Target, a suppressor of fused domain protein from Pseudomonas: MTIINHVEKIFGGIERGWSFEYESHSYNIVECEGGRLEGVSTYCTLGLSRAVLQIGRGREISHEILISVEEDSVPGNVAALISQVVEQILAKHEPLKNDQVLRRSGVLFKGREFNSFWVKSPFFFGEDAEIYESDDVGGGVCIIVWLVPIFESEARYIELRGGEAFEDILTDLEVDFFSLDRRAVV

Starting design, a 68-residue minibinder: SRTMADLPEIFARAMRLIFRQFREKSPEDRRRLINAMRKKLGDRLYEKILDGMRELFREHGLDPAEVQ

The predicted pose of the binder on its target:
């Protein structure tokens, strides 16, 4: 089993890919279709997981990161957005944390007001989606991270009240986590 | 009352995926999955997922009480 096989099993077959490099670290971003969630397109990194990240006390992990959206409304710049987050991770040598808010300068997608990412476990893809353990990834453990587009008001809410409180709101209102046509809920 | 047909389509698909994985597990692995969900999810999303799984058990002629 490789990280590529894991990604394809969970998020679907690779339809397209792009090659990237940041300070001698090469990686790809791939568009996956036909995965476990029908009607969802997933853009995922392959090869970010070769970089070792410290989580304290001598413990090491690696990441692959993803954005998933409804397949009928995939923006053209998803891979570029992911590459910006990759560069942040590699430059800082710091892992992403669950419920972390990643603020961006300006809107994520043309014509939509999302401007930040909320970092989540990809639990909706199955309980086996988040953690991939193998010698072929940095630290022997890859934690796969989902970036959820959110609005400015939502980013502030998470920072003030926490990710669990925000998740409860989205759940109570039955918001589609993969829709880019949703409205801010706070 | 709320049914699987009343949920947003993608949320319903996620519920069916979780159901298939849960159904394939031993009783011990099922308890482990439920415990993992409790630790990772907010209370309301956790309860919504359990309710959806119970409904899927009913739809498939299985005992909803097995979702604990």
């Amino acid at each position: 089993m490789t990280i590529i096989n894991h990604v394809e099993k969970i998020f679907g077959g690779i339809e397209r890919g792009w090659s990237f490099e940041y300070e001698s670290h090469s990686y790809n971003i791939v568009e996956c279709e036909g995965g476990r969630l029908e009607g969802v397109s997933t853009y995922c990194t392959l090869g970010l997981s070769r970089a070792v990240l410290q989580i304290g006390r001598g413990r090491e992990i690696s990441h692959e990161i993803l954005i998933s959206v409804e397949e009928d409304s995939v923006p053209g710049n998803v891979a570029a957005l992911i590459s910006q987050v990759v560069e942040q991770i590699l430059a800082k040598h710091e892992p992403l944390k669950n419920d972390q808010v990643l603020r961006r300068s300006g809107v994520l997608f043309k014509g939509r007001e999302f401007n930040s990412f909320w970092v989540k476990s990809p639990f909706f893809f199955g309980e086996d989606a988040e953690i991939y353990e193998s010698d072929d990834v940095g630290g022997g453990v890859c934690i796969i991270v989902w970036l959820v587009p959110i609005f400015e008001s939502e980013a502030r809410y998470i920072e003030l009240r926490g990710g669990e409180a925000f998740e409860d709101i989205l759940t109570d209102l039955e918001v589609d986590f993969f829709s880019l046509d949703r409205r801010a809920v706070v | 009352s709320r049914t699987m047909a009343d949920l947003p389509e993608i949320f319903a698909r996620a519920m069916r995926l979780i159901f298939r994985q849960f159904r394939e597990k031993s009783p011990e692995d099922r308890r482990r999955l439920i415990n993992a969900m409790r630790k990772k999810l907010g209370d309301r999303l956790y309860e919504k997922i359990l309710d959806g799984m119970r409904e899927l058990f009913r739809e498939h002629g299985l005992d909803p009480a097995e979702v604990q």

The site on the target combines a helical run of phenylalanines, F123 to F125, with F177 and F178 in a nearby loop. Around them lie many acidic residues, including E38, E127, E130 and a stretch from E164 to D176. All structures here are computed, and every change in binding reflects how a structure prediction model rates the variant's interface, with nothing measured.

## Design 1

R13→L and Q21→H, both in the binder's first helix, are expected to reduce affinity. Neither the starting design nor this variant docks convincingly, so there are no reliable contacts to explain why. The start remains the parent sequence.

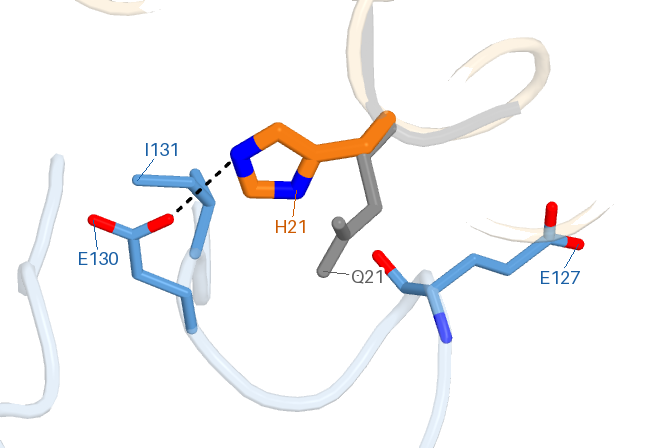
Q21→H overlaid near target E127, E130 and I131, with the old side chain gray, the new one orange and target residues blue. These views use one predicted model apiece and draw its polar contacts as dashes; the description keeps to bonds found in a majority of the models.

## Design 2

L33→Y in helix 2 and G42→H in the following loop leave predicted affinity about the same. The binder still has no well-defined placement, and neither change is kept.

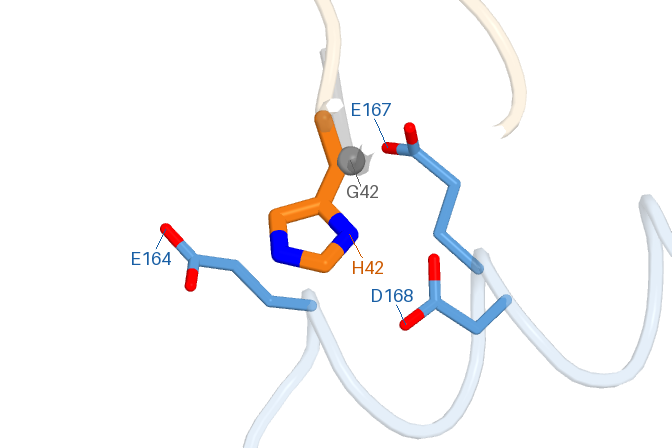
G42→H with target E164, E167 and D168.

## Design 3

With I10→H in helix 1 and R44→K in helix 3, predicted affinity rises, and a credible complex appears. H10 lies against target F124, D176 and F178 and hydrogen bonds to the backbone of V175. Histidine offers both a ring for packing and polar nitrogens, which may suit this mixed surface. K44 rests on target D168 and D172, forming a salt bridge with the latter. Either change could be responsible, and both enter the parent sequence.

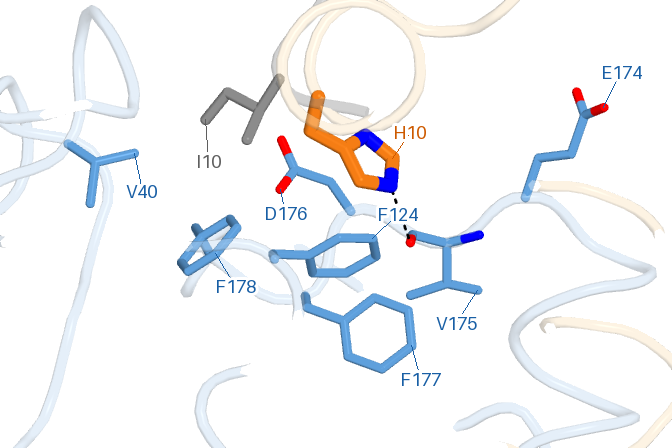
I10→H with target F124 and E174 through F178.

## Design 4

I18→L in helix 1 and D43→S in helix 3 are favored by the calculation. S43 keeps the backbone hydrogen bond to target E164 while removing a negative charge beside it, which probably relieves repulsion. L18 only grazes target G126 and E127, where I18 had no consistent contact. Elsewhere, binder L17 gains contact with target G126, Q21 with the E127 backbone, and K40 with S121. Both changes carry forward.

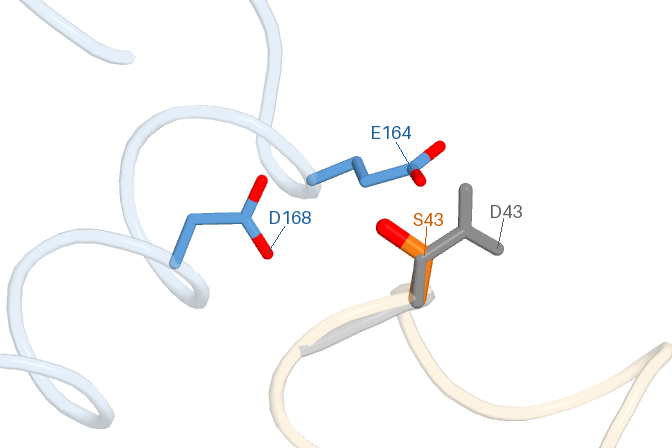
D43→S with target E164 and D168.

## Design 5

The predicted effect of K39→E in helix 2 and K48→T in helix 3 is negative. Position 39 has no lasting target contact either way. T48 still meets target T171 but cannot make the lysine's salt bridge to E174, and binder H10 and F11 also lose contacts. Shedding positive charge against an acidic site is a plausible cause. The parent sequence stays.

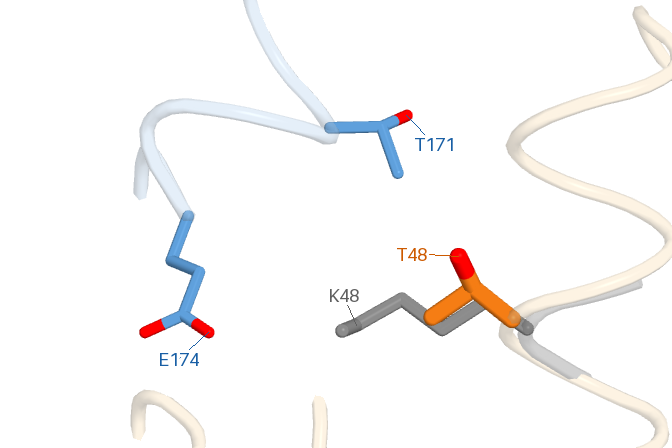
K48→T with target T171 and E174.

## Design 6

P8→E just before helix 1, L18→Q and K44→R are strongly disfavored by the calculation. The binder no longer docks reliably. In the parent sequence, P8 sits against target E174, so a glutamate there could be repelled. Q18 makes a peripheral position polar, while R44 keeps the charge that paired with target D172 but alters its shape. All three are discarded.

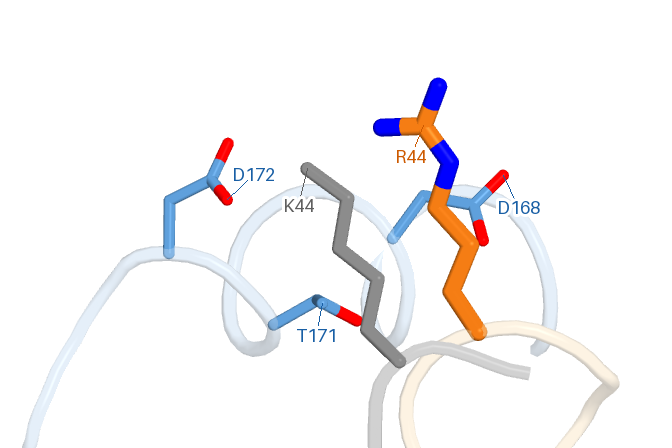
K44→R with target D168, T171 and D172.

## Design 7

Predicted affinity falls sharply with F11→L, Q21→R and K48→I, and the placement becomes uncertain. F11 had contacted target F124 and E174, Q21 had hydrogen bonded to D128 and the E127 backbone, and K48 had paired with E174. Isoleucine cannot form that salt bridge, but the loss cannot be assigned to any one change. None is kept.

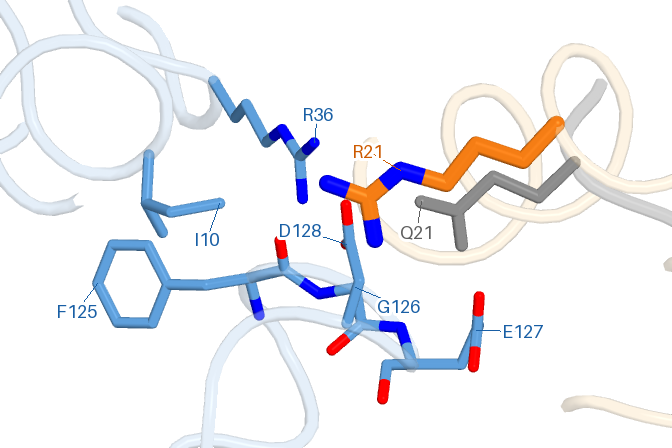
Q21→R overlaid near target R36 and F125 through D128.

## Design 8

K40→N in helix 2 and K48→S are expected to reduce affinity greatly. The parent sequence uses these lysines for salt bridges to target E130 and E174. Short, neutral side chains supply neither the reach nor the charge, which may be why no clear binding mode survives. The pair is dropped.

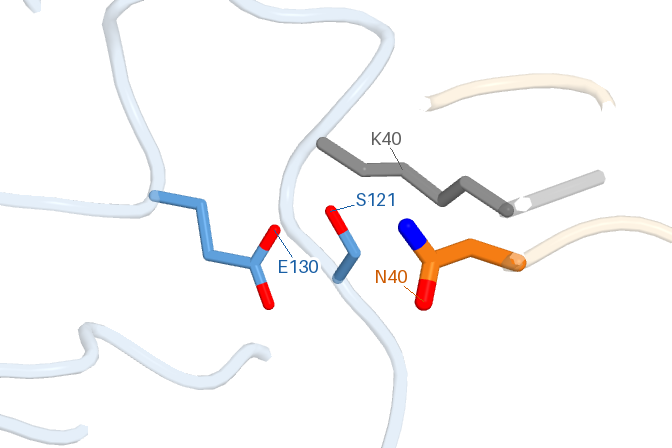
K40→N with target S121 and E130.

## Design 9

For R13→S and K40→A, the predicted effect is strongly negative. R13 had lain along target L37 and E38, pairing with the glutamate, while K40 had touched S121 and paired with E130. The variant lacks a dependable pose, again consistent with a need for basic side chains. The parent sequence is unchanged.

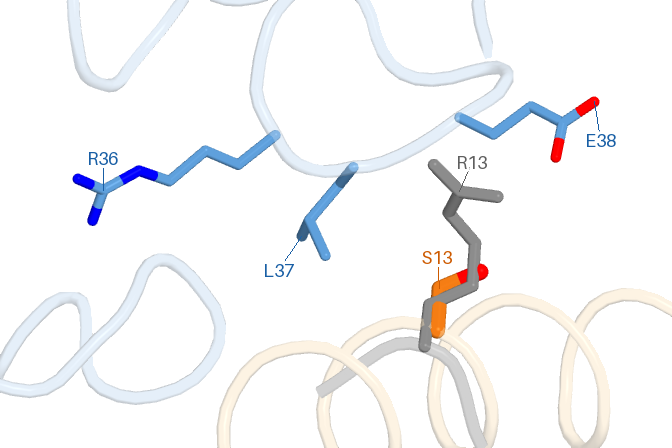
R13→S with target R36, L37 and E38.

## Design 10

The calculation heavily disfavors R13→Y with K44→L. These replacements retain bulk but give up the charges that paired with target E38 and D172. Docking becomes unreliable, suggesting that size alone is not enough at one or both positions. Neither is retained.

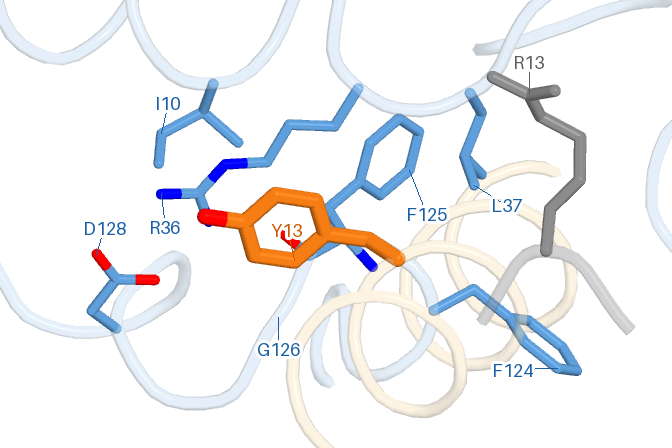
R13→Y overlaid near target R36, L37, F124 and F125.

## Design 11

A14→W in helix 1 and K40→M bring a steep fall in predicted affinity, with no trustworthy pose. A14 sits directly against target F124, where tryptophan may not fit. Methionine approximates lysine's length but cannot form a salt bridge with target E130. Both changes are set aside.

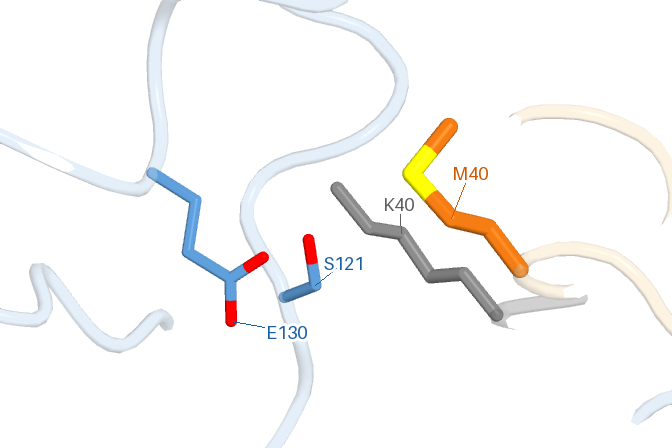
K40→M overlaid near target S121 and E130.

## Design 12

K25→G, in the loop after helix 1, and L45→N in helix 3 are expected to reduce affinity substantially. Glycine removes the side chain that paired with target E127. Asparagine puts a polar group where leucine rested on target E167 and T171. Either could account for the loss of a defined complex, and the parent sequence stands.

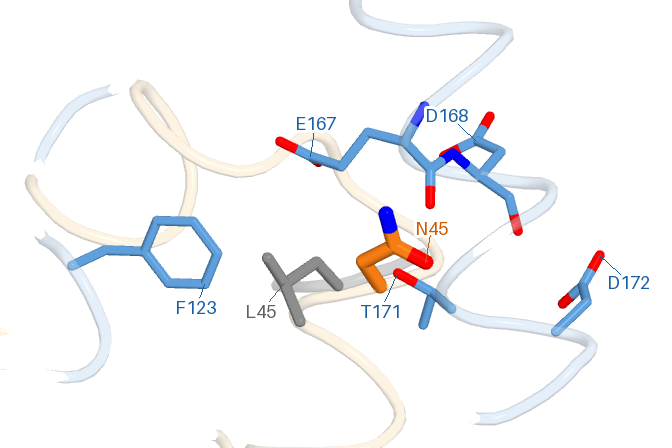
L45→N overlaid near target F123, E167 and T171.

## Design 13

E9→K, F11→I, K40→R and L41→F together are expected to enhance affinity greatly. In helix 1, K9 forms a salt bridge with target E70 where the glutamate had no stable contact. I11 keeps target F124 and trades E174 for F177 and F178, a more hydrophobic setting. R40 preserves the bridge to target E130 and packs against F123 in place of S121. In the adjoining loop, F41 reaches both target F123 and F124, whereas leucine reached only F123.

Better charge matching and aromatic packing probably outweigh the losses, which include binder R2's bridge to target E174 and H10's contacts with F124 and V175. All four changes join the parent sequence.

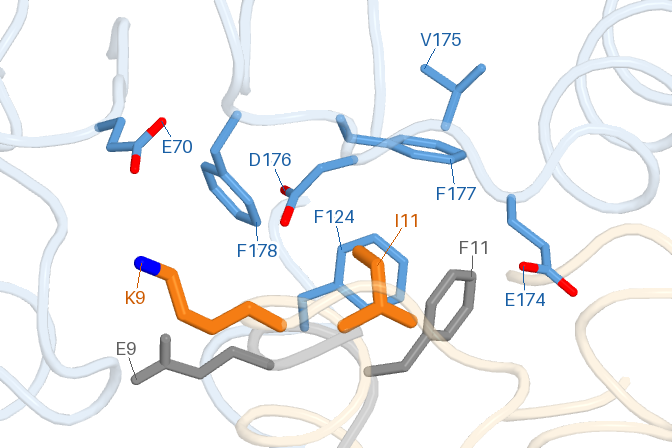
F11→I and E9→K with target E70, F124, F177 and F178.

## Design 14

Predicted affinity rises with L17→V, G42→A and I49→M. A42 keeps the backbone hydrogen bond to target E167 and adds packing against E164 and E167, perhaps through its methyl group. Otherwise the contacts explain little. In helix 1, V17 keeps target R36 but loses F125 and G126, and in helix 3, M49 loses a marginal contact with F124. Binder L33, S43 and L45 also give up contacts. The set carries forward.

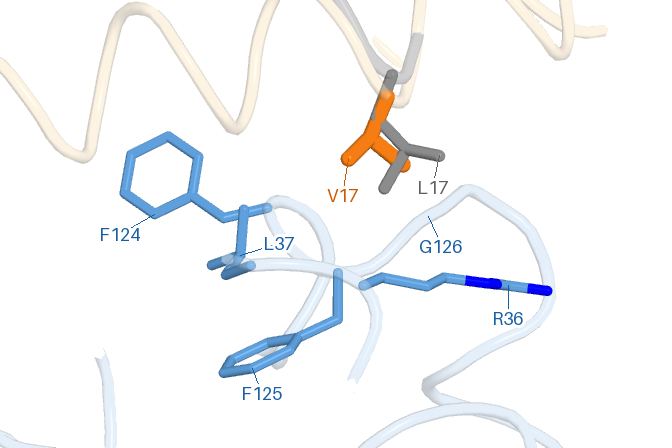
L17→V with target R36, L37, F125 and G126.

## Design 15

K9→R, I11→L, V17→P and L33→N are strongly disfavored by the calculation, and the binder loses its defined position. The originals had contacted target E70, F124 and F177, R36, and E127, respectively. The first two changes are conservative, while proline is liable to distort helix 1. That makes it a suspect, though it is not tested alone. The parent sequence stays.

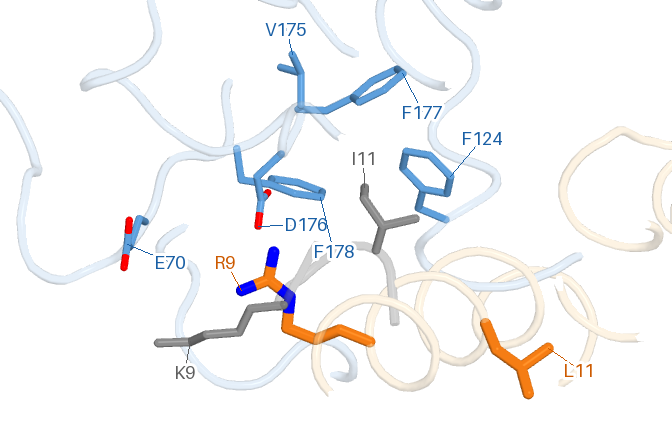
I11→L and K9→R overlaid near target E70, F124 and F177.

## Design 16

R20→K in helix 1 with L33→E has a large negative predicted effect, leaving no convincing complex. R20 only brushed target R36, and lysine preserves its charge. L33 lay against target E127, so placing another carboxylate there seems the likelier problem. Neither change is kept.

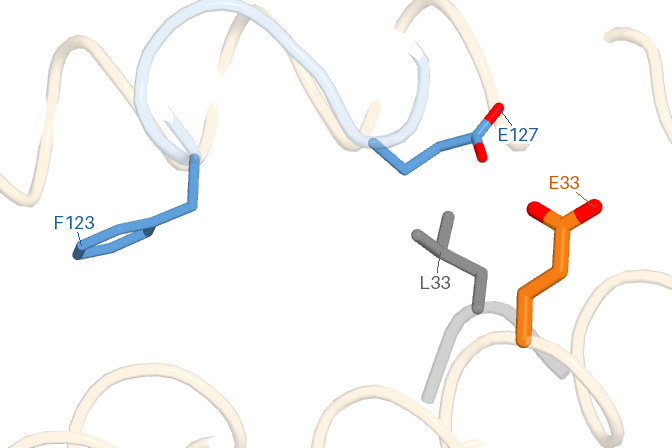
L33→E with target F123 and E127.

## Design 17

M15→V in helix 1 and F57→A in helix 3 are expected to enhance affinity. Neither position has a consistent target contact before or after, so the effect is presumably indirect, perhaps through how the helices settle. Binder H10 regains target F124 and the V175 backbone hydrogen bond and adds F177. Binder D6 is no longer close to the like-charged target E174, while P8 loses contact with V175 and D176. Both changes are kept.

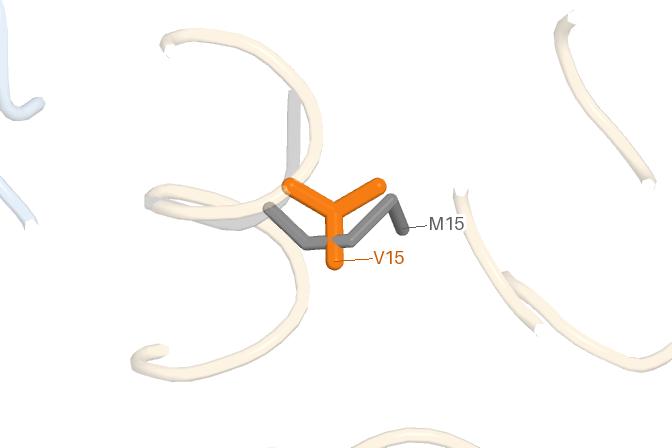
M15→V, with no target residue close enough to be drawn.

## The resulting binder

Design 17 is the best overall, with a confidently modelled interface and predicted affinity far above the start.

Final sequence: SRTMADLPKHIARAVRVLFRQFREKSPEDRRRLINAMRKRFASKLYEKMLDGMRELAREHGLDPAEVQ

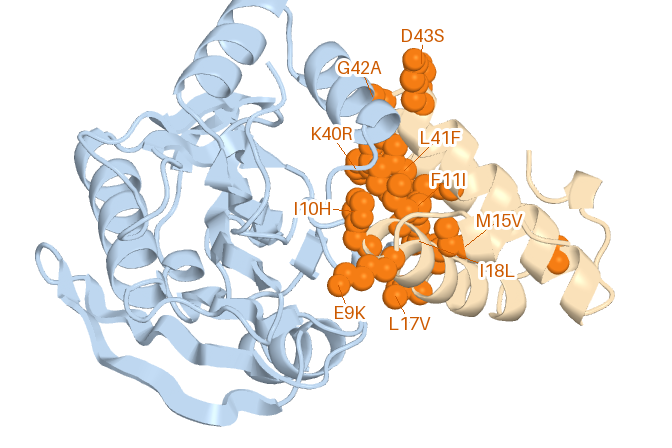
The final complex, with the target pale blue, the binder pale orange and side chains that differ from the start shown as orange spheres.

## What this target wants

The predictions favor a hydrophobic center over target F123 to F125. Binder L18, L33, A36, M37 and F41 gather around F123, while A14, F41 and L45 meet F124 and V17 meets F125. Histidine at binder position 10 combines packing on the target's phenylalanines with a hydrogen bond to the V175 backbone.

Around that center, the calculation prefers basic side chains facing the target's acids: K9 to E70, R13 and R16 to E38, K25 to E127, R40 to E130 and K44 to D172. Binder Q21 adds hydrogen bonds at target E127 and D128, K48 rests on T171, and the small A42 sits against E164 and E167.

Predicted affinity falls in the designs that remove the charge at binder positions 13, 25, 40, 44 or 48, put an acid at 8 or 33, enlarge A14, make L18 or L45 polar, or place proline at 17, so these are the changes to avoid. Every design combines several changes, which makes these patterns firmer than the verdict on any single residue.